# Side-chain swaps in a minibinder against Prochlorococcus MinC

The target is the probable septum site-determining protein MinC from Prochlorococcus, possibly a single domain of it.

Target sequence: MSLNNLNKKENFISIQLLSENWAEELRLSIKGYQKGFIKINSGALPLTCKDINELKRICNGVGMEIISIESTNAESIVSASALGLNANLKLKDNVFTEVKSDFKDLSESKVNAALLFHKGTLRSGEVLEADEDILILGDVNPGATVLAGGNVMIWGRLLGIAHAGKYGNNQAKITALQLRPVQLRIANKIARGPKEKPELGLAEEATIQEEVIVIKPARTT

Starting binder sequence: SLEEKLREAFKENRGNPKEAIDEFEDLSSSELRKFFDFLMENMPEFLEGELEELEEEEEEEEEEEEE

Computed backbone of the complex, before any changes:
Amino acid sequence: MSLNNLNKKENFISIQLLSENWAEELRLSIKGYQKGFIKINSGALPLTCKDINELKRICNGVGMEIISIESTNAESIVSASALGLNANLKLKDNVFTEVKSDFKDLSESKVNAALLFHKGTLRSGEVLEADEDILILGDVNPGATVLAGGNVMIWGRLLGIAHAGKYGNNQAKITALQLRPVQLRIANKIARGPKEKPELGLAEEATIQEEVIVIKPARTT
Amino acid sequence: SLEEKLREAFKENRGNPKEAIDEFEDLSSSELRKFFDFLMENMPEFLEGELEELEEEEEEEEEEEEE
Repeated sequence: MSLNNLNKKENFISIQLLSENWAEELRLSIKGYQKGFIKINSGALPLTCKDINELKRICNGVGMEIISIESTNAESIVSASALGLNANLKLKDNVFTEVKSDFKDLSESKVNAALLFHKGTLRSGEVLEADEDILILGDVNPGATVLAGGNVMIWGRLLGIAHAGKYGNNQAKITALQLRPVQLRIANKIARGPKEKPELGLAEEATIQEEVIVIKPARTT
Repeated sequence: SLEEKLREAFKENRGNPKEAIDEFEDLSSSELRKFFDFLMENMPEFLEGELEELEEEEEEEEEEEEE
């Protein structure tokens, strides 16, 4: 199937498998999604090739395509690789890979949805890219670009370019205290920032509605 | 709780999340997500200063035209 023809209602999610009942937990977690991409963190679970095939089948059953599997278990990595999946062996302590810091937290929160956090303003020429959600405490200035597989969340002003759902997730959103971007993209839709002043007291959120990007006051749920 | 600590830090830092977050070291990804959810849920409480800054920016733009 040609990827160029799939540009609507695609999701990007990350799921951590925590227990032996991972198949049922996975089914419940992805129920209701339609088409999209999924990143699996299987932790220390020892998954065989049979288990990996079941994982693929469950995800494909709702239209989700696995883009990668991360695990601290080498046999799970071998199984996933043998079946043609991107498989990344993580050390038990994975802080050295992306997040800051030397000091190691044994990081074991069952997080979740991976999140790239950036504190500071992105300036002209800078590009921040991740396959996950991105949270920025700061502004994104003209000439800077943010590219996320999931949502883009900015506690500040978006004045440059932001692209949420870069793998085609139509459910991704871009949230900021003020949206005045050069360009917004969500999945395959493109828009320019609004010319109107923001409404009183509310942050702004861009989402796809009816195949176009609309901007509204943000609300938490 | 983290929420109570966040609320106190924001009061002490006049609602500036950059300054408030400096009081917390080594937040995990789940804590960072809770932190963002806290910001979004409490937006009206913290946005008064942002509105004043937006008004000041507009006044500065008008002054540039006079020059």

All structures and outcomes here are computed predictions, untested by experiment.

## 1. Positions 29, 40 and 47

Swapping binder Ser29 to Ala, Met40 to Leu and Leu47 to Tyr gives a mutant that ranks better than the start. It becomes the template, the best design so far, on which further swaps are made. The starting binder cannot be placed reliably, whereas Ala29 now rests on target Ala114 and Leu115, Leu40 on target Thr175 and Ala218, and Tyr47 on target Gly201. No single swap can be credited.

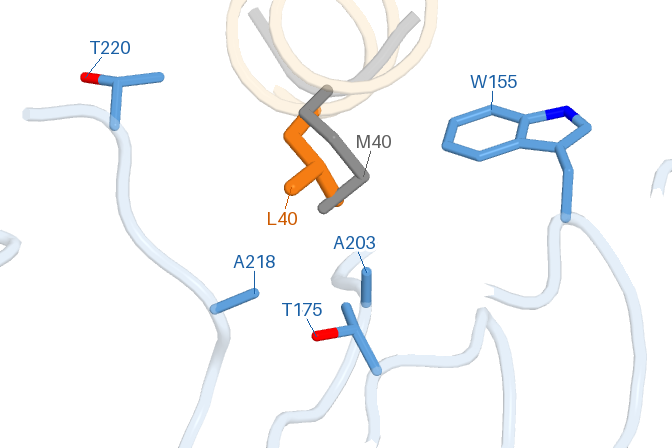
Met40 to Leu, with the old side chain gray, the new one orange, and target residues including Thr175 and Ala218 blue. Each close-up shows one of several predicted models, with close polar atoms joined by dashes; a bond that most other predictions lack is treated as absent in the text.

## 2. Positions 17, 53 and 63

Pro17 to Ala, Glu53 to Ala and Glu63 to Phe are together favored by the calculation and enter the template. Ala17 meets target Trp155 as the proline does, and the other two positions make no lasting contact before or after. The contacts leave the gain unexplained.

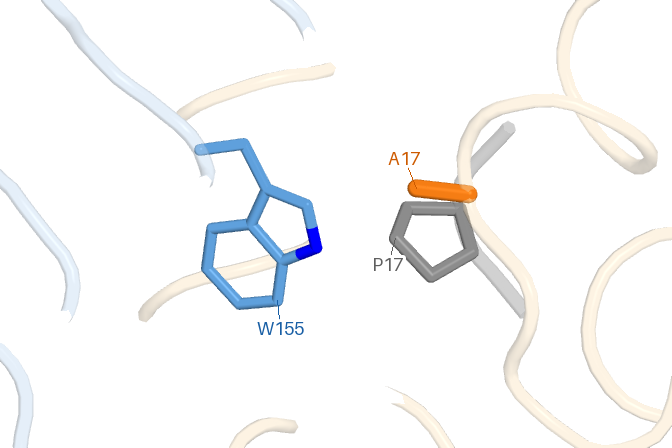
Pro17 to Ala, with target Trp155.

## 3. Positions 36 and 41

With Phe36 to Tyr and Glu41 to Lys, predicted binding is about the same, and the template stands. Tyr36 keeps the ring's contacts with target Leu135, Met153, Ile154, Trp155 and Thr175, adding hydrogen bonds to Thr175 and the Ile154 backbone. Position 41 grazes target Thr220 instead of Arg219, and binder Leu40 loses target Thr175. The new bonds may only repay the cost of burying a hydroxyl group.

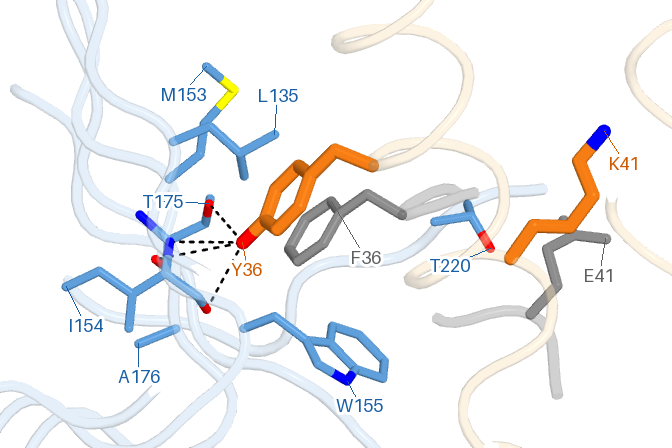
Phe36 to Tyr and Glu41 to Lys, with target Ile154, Trp155, Thr175 and Thr220.

## 4. Position 40

Returning Leu40 to Met leaves the ranking essentially unchanged, so leucine stays. Methionine keeps target Thr175 and also reaches Trp155 and Ala203. Binder Ser30, Leu32 and Phe46 gain contacts, while Phe36 loses target Ile154. Either hydrophobic side chain appears adequate here.

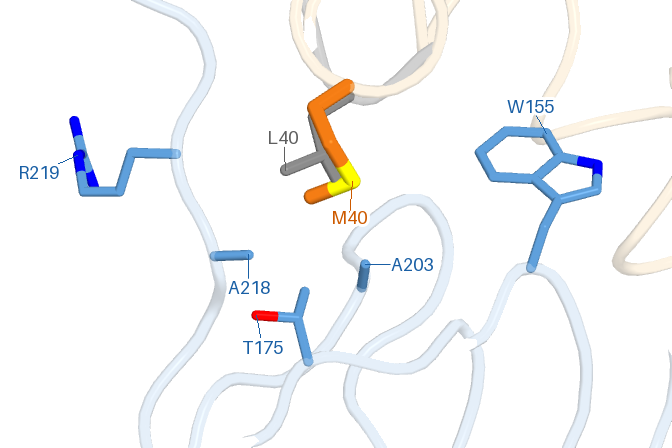
Leu40 to Met, with target Trp155, Thr175 and Ala203.

## 5. Positions 50 and 59

Glu50 to Gln with Glu59 to Ala strengthens predicted binding, and both are carried forward. Where Glu50 simply lies against target Trp155, Gln50 also hydrogen-bonds to its backbone and touches target Leu177. An amide can donate a hydrogen bond that a carboxylate cannot, which may contribute. Position 59 has no stable partner in either form, but the binder shifts and other contacts change, so the cause is not isolated.

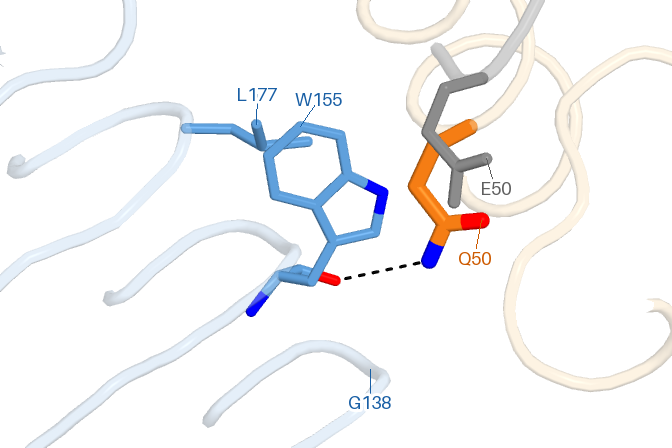
Glu50 to Gln, with target Gly138, Trp155 and Leu177.

## 6. Positions 47 and 61

The mutant carrying Tyr47 to Val and Glu61 to Gln ranks worse and is set aside. Valine keeps target Leu177 and Gly201 and adds Trp155, but gives up Leu200, Leu202 and the tyrosine's hydrogen bond to the Leu177 backbone. Gln61 forfeits a salt bridge with target Arg123. Either the shorter reach or the missing charge could be responsible.

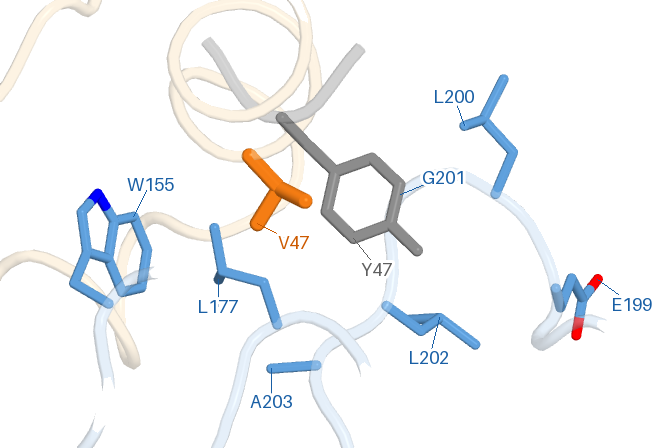
Tyr47 to Val, with target Trp155, Leu177, Leu200, Gly201 and Leu202.

## 7. Position 31

The calculation disfavors Glu31 to Thr, and glutamate is retained. Neither residue engages the target steadily, yet binder Lys18, Phe35 and Met43 lose target Lys119, Leu137 and Leu202, respectively, while Tyr47 gains target Ala203. Threonine's branched side chain suits helices poorly, so the effect may be indirect.

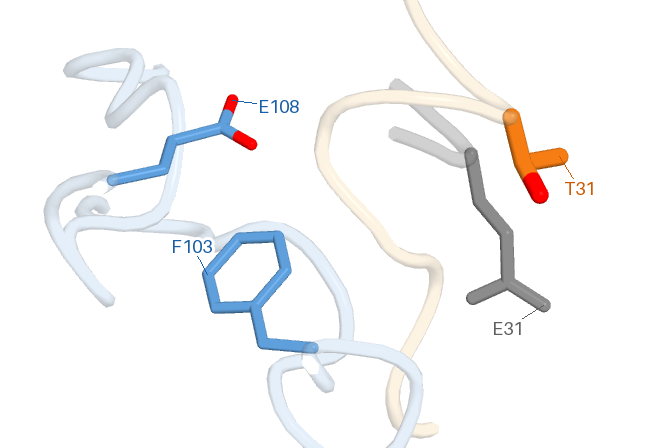
Glu31 to Thr, with target Phe103 and Glu108.

## 8. Position 26

Changing Asp26 to Gln weakens predicted binding and is not adopted. This loop position has no consistent target contact in either form, but binder Ile21, Phe36 and Leu40 lose target Phe117, Trp155 and Thr175, respectively. Aspartate may help shape the loop that aligns the two contacting helices.

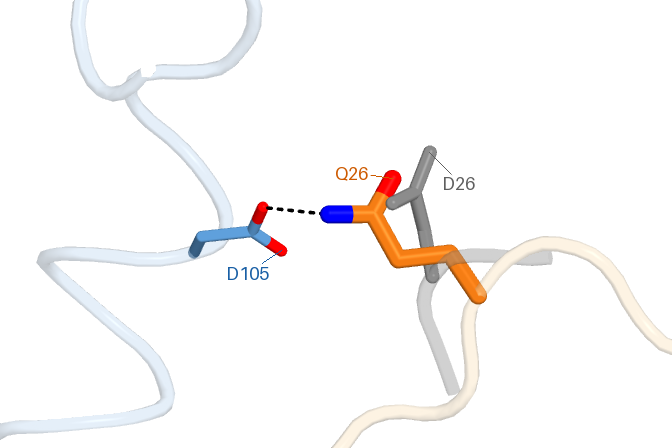
Asp26 to Gln, with target Asp105 and the old binder superimposed on the new pose.

## 9. Position 34

Lys34 to Val ranks about level with the template, which stays as it is. Neither side chain holds a contact with the target, consistent with a tolerant position outside the interface.

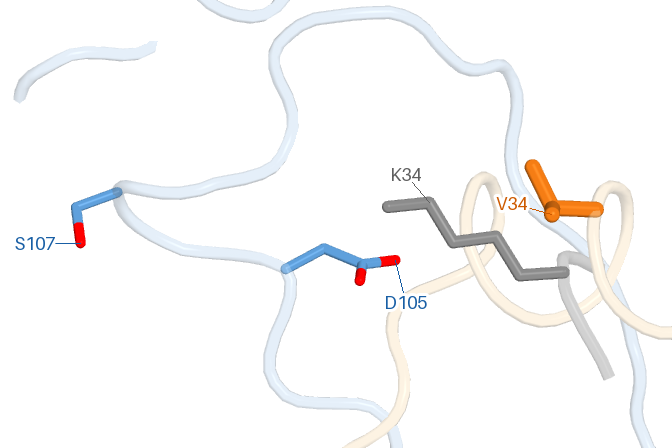
Lys34 to Val, with target Asp105 and Ser107.

## 10. Position 43

Met43 to Asn ranks far better and defines the new template. Methionine lies against target Leu202 and Ala203, whereas asparagine contacts Trp155 and Ala203 and hydrogen-bonds to the Ala203 backbone. Binder Leu40 also gains target Ala218, although Leu32 loses target Leu135. The gain belongs to this swap alone, plausibly because a short amide anchors the helix more precisely than a flexible nonpolar chain.

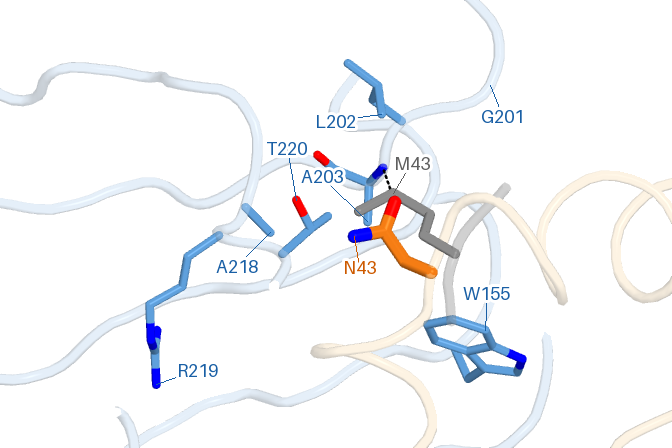
Met43 to Asn, with target Trp155, Leu202 and Ala203.

## 11. Positions 40 and 41

After Leu40 to Lys and Glu41 to Leu, predicted binding is far weaker, and both are discarded. In the template, Leu40 sits on target Thr175 and Ala218 and Glu41 on target Thr221; the mutant has no reliable placement at all. Burying a charge at position 40 is a likely cause, though the swaps are not separated.

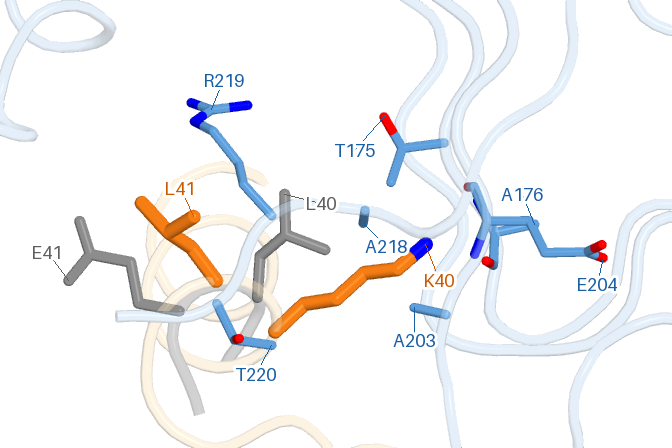
Leu40 to Lys and Glu41 to Leu, overlaid on the template's pose, with target Thr175, Ala218 and Arg219.

## 12. Positions 4 and 41

Glu4 to Ala with Glu41 to Gln is disfavored, leaving the template intact. Position 4 has no regular target partner, while position 41 moves from target Thr221 to Thr220. The binder shifts, and Asn43 loses target Trp155 and its bond to Ala203. These losses may outweigh new contacts made by binder Leu32, Phe36 and Tyr47.

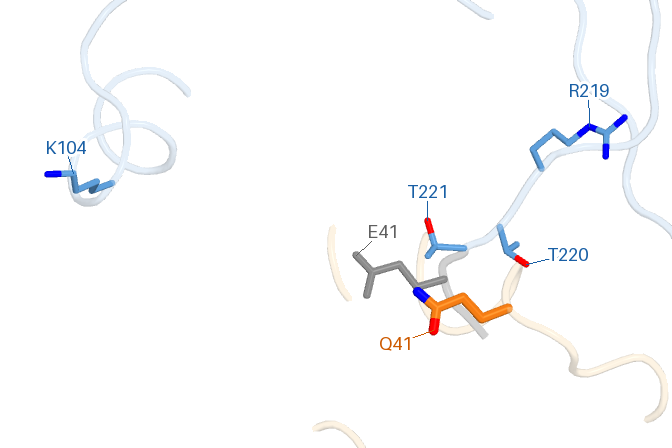
Glu41 to Gln, with target Arg219, Thr220 and Thr221.

## 13. Position 37

The single swap Asp37 to Arg ranks far worse and is dropped. Neither residue contacts the target persistently. Binder Leu40 loses target Ala218 and Asn43 loses target Trp155, while Leu32 regains target Leu135. Reversed charge or added bulk may matter, but the contacts hardly explain so large a fall.

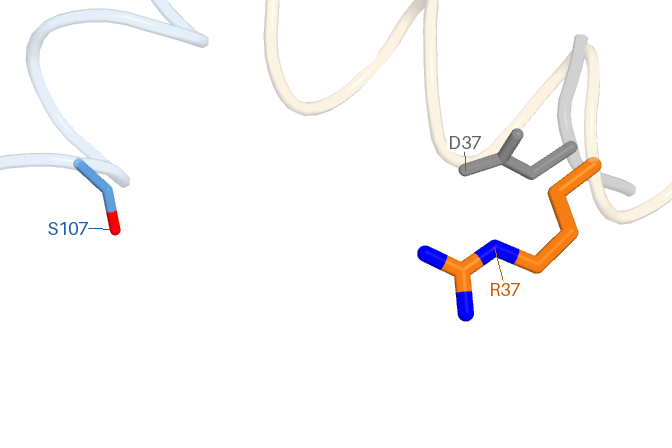
Asp37 to Arg, with target Ser107.

## 14. Positions 18, 41 and 67

Combining Lys18 to Ile, Glu41 to Gln and Glu67 to Asn gives weaker predicted binding, so none is kept. Ile18 retains target Lys119 and adds Leu137, Gln41 only brushes target Thr220 and Thr221, and position 67 remains unengaged. Binder Asn43 trades target Trp155 for Leu202, and Leu40 loses target Ala218. A poorer fit in this region may outweigh the extra packing by Ile18.

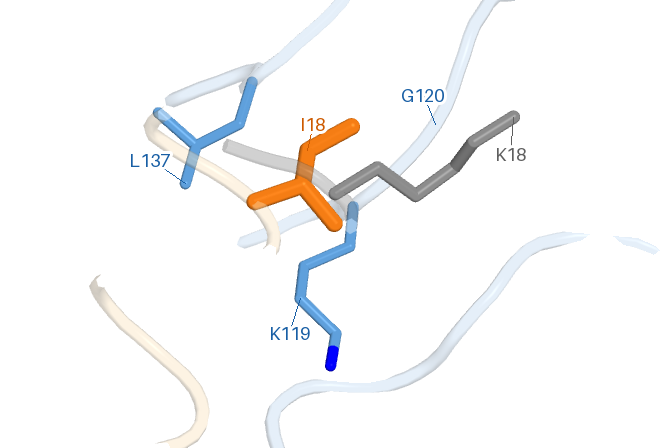
Lys18 to Ile, with target Lys119, Gly120 and Leu137.

## 15. Positions 33, 43 and 47

Arg33 to Lys, Asn43 to Met and Tyr47 to Trp are together strongly disfavored, and the template is unchanged. In a shifted pose, Lys33 touches target Met153, abandoning the arginine's contact with Leu115, salt bridge to Asp133 and hydrogen bond to the Ala114 backbone. Met43 has no stable partner. Trp47 preserves the tyrosine's packing but lacks its hydrogen bond to target Gln178. Each swap removes polar interactions, so all may contribute.

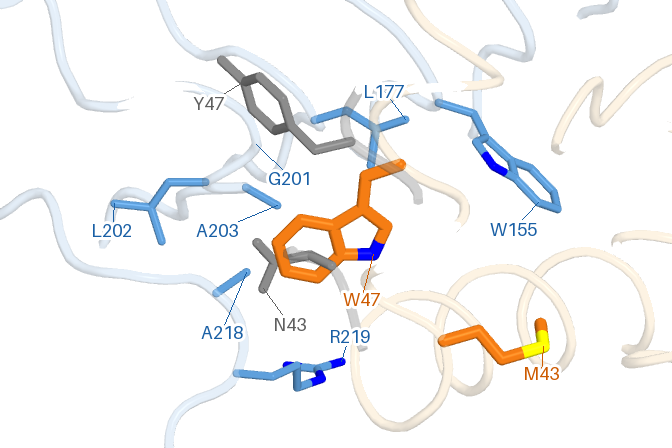
Asn43 to Met and Tyr47 to Trp, with target Trp155, Leu177, Leu202 and Ala203.

## 16. Positions 41, 46 and 67

A mutant with Glu41 to Gln, Phe46 to Asn and Glu67 to Asn ranks far worse and is not retained. Gln41 skims target Thr220 in place of Thr221, Asn46 loses a marginal contact with target Trp155, and position 67 stays free. The binder moves, and Asn43 parts from target Trp155 and Ala203. Phe46 may support this region despite its slight direct contact.

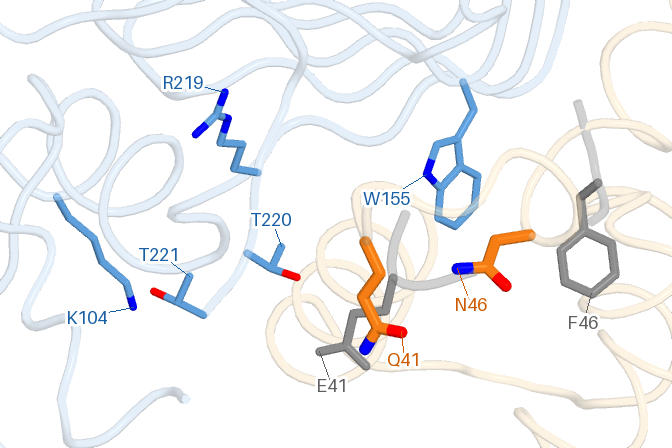
Glu41 to Gln and Phe46 to Asn, with target Trp155, Thr220 and Thr221.

## 17. Positions 19, 37 and 41

With Glu19 to Lys, Asp37 to Arg and Glu41 to Gln, predicted binding is much weaker, and the template stands. Positions 19 and 37 lack steady contacts in either form, and Gln41 meets target Thr220 rather than Thr221. As the pose changes, binder Leu40 loses target Ala218, and Asn43 loses target Trp155 and its bond to Ala203. Given mutant 13, Arg37 could be sufficient cause.

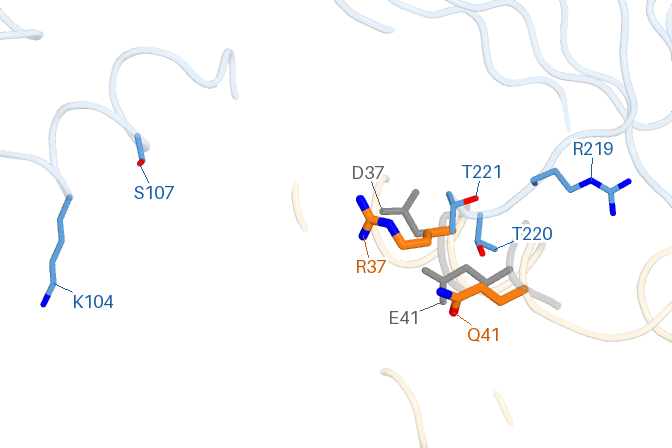
Asp37 to Arg and Glu41 to Gln, with target Lys104, Ser107, Thr220 and Thr221.

## 18. Positions 41 and 55

Glu41 to Leu with Glu55 to Phe is heavily disfavored and is not adopted. Leu41 contacts target Arg219 instead of Thr221, and Phe55 exchanges a faint contact with target Arg157 for packing against Pro198 and Leu200. The binder shifts, separating Asn43 from target Ala203 and breaking the bond from Tyr47 to target Gln178. The new nonpolar contacts may draw the helix away from these anchors.

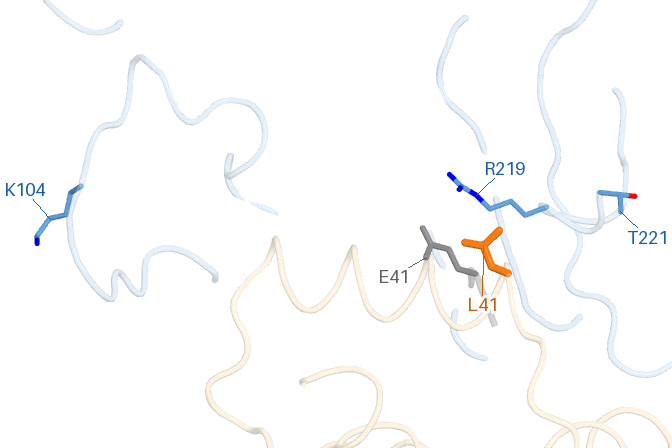
Glu41 to Leu, with target Lys104, Arg219 and Thr221.

## Final design and preferences of the target

The best design overall is mutant 10, which ranks far better than the start and has a confidently predicted interface. It carries the swaps of mutants 1, 2, 5 and 10: Ala17, Ala29, Leu40, Asn43, Tyr47, Gln50, Ala53, Ala59 and Phe63.

Final binder sequence: SLEEKLREAFKENRGNAKEAIDEFEDLSASELRKFFDFLLENNPEFYEGQLEALEEEEAEEEFEEEE

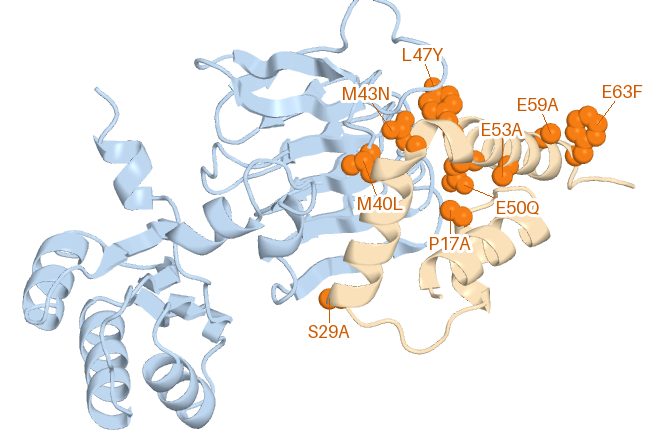
The final complex, with the target pale blue, the binder pale orange and side chains that differ from the start as orange spheres.

The predictions favor a hydrophobic binder face over the target's strands. Ile21, Leu32 and Phe35 cover target Leu115, Phe117 and Leu137, while Phe36, Leu39 and Leu40 cover the region around target Trp155 and Thr175. Position 36 appears to accept Phe or Tyr, and position 40 Leu or Met.

Around this face, they favor well-placed polar groups, most clearly Asn43 bonding to the backbone of target Ala203. Tyr47 reaches target Gln178, Gln50 bonds to the backbone of target Trp155, and Arg33 and Glu61 pair with target Asp133 and Arg123, although these are tested only in combined swaps. Salt bridges from binder Asp22 and Glu58 to target Lys119 and Arg157 are modelled but unprobed.

The calculation disfavors Gln26, Thr31 and especially Arg37, despite their lack of steady target contacts. It also disfavors combinations that put lysine at position 40, valine at 47, asparagine at 46, or glutamine or leucine at 41, and every mutant that loses the hydrogen bond from Asn43 to target Ala203.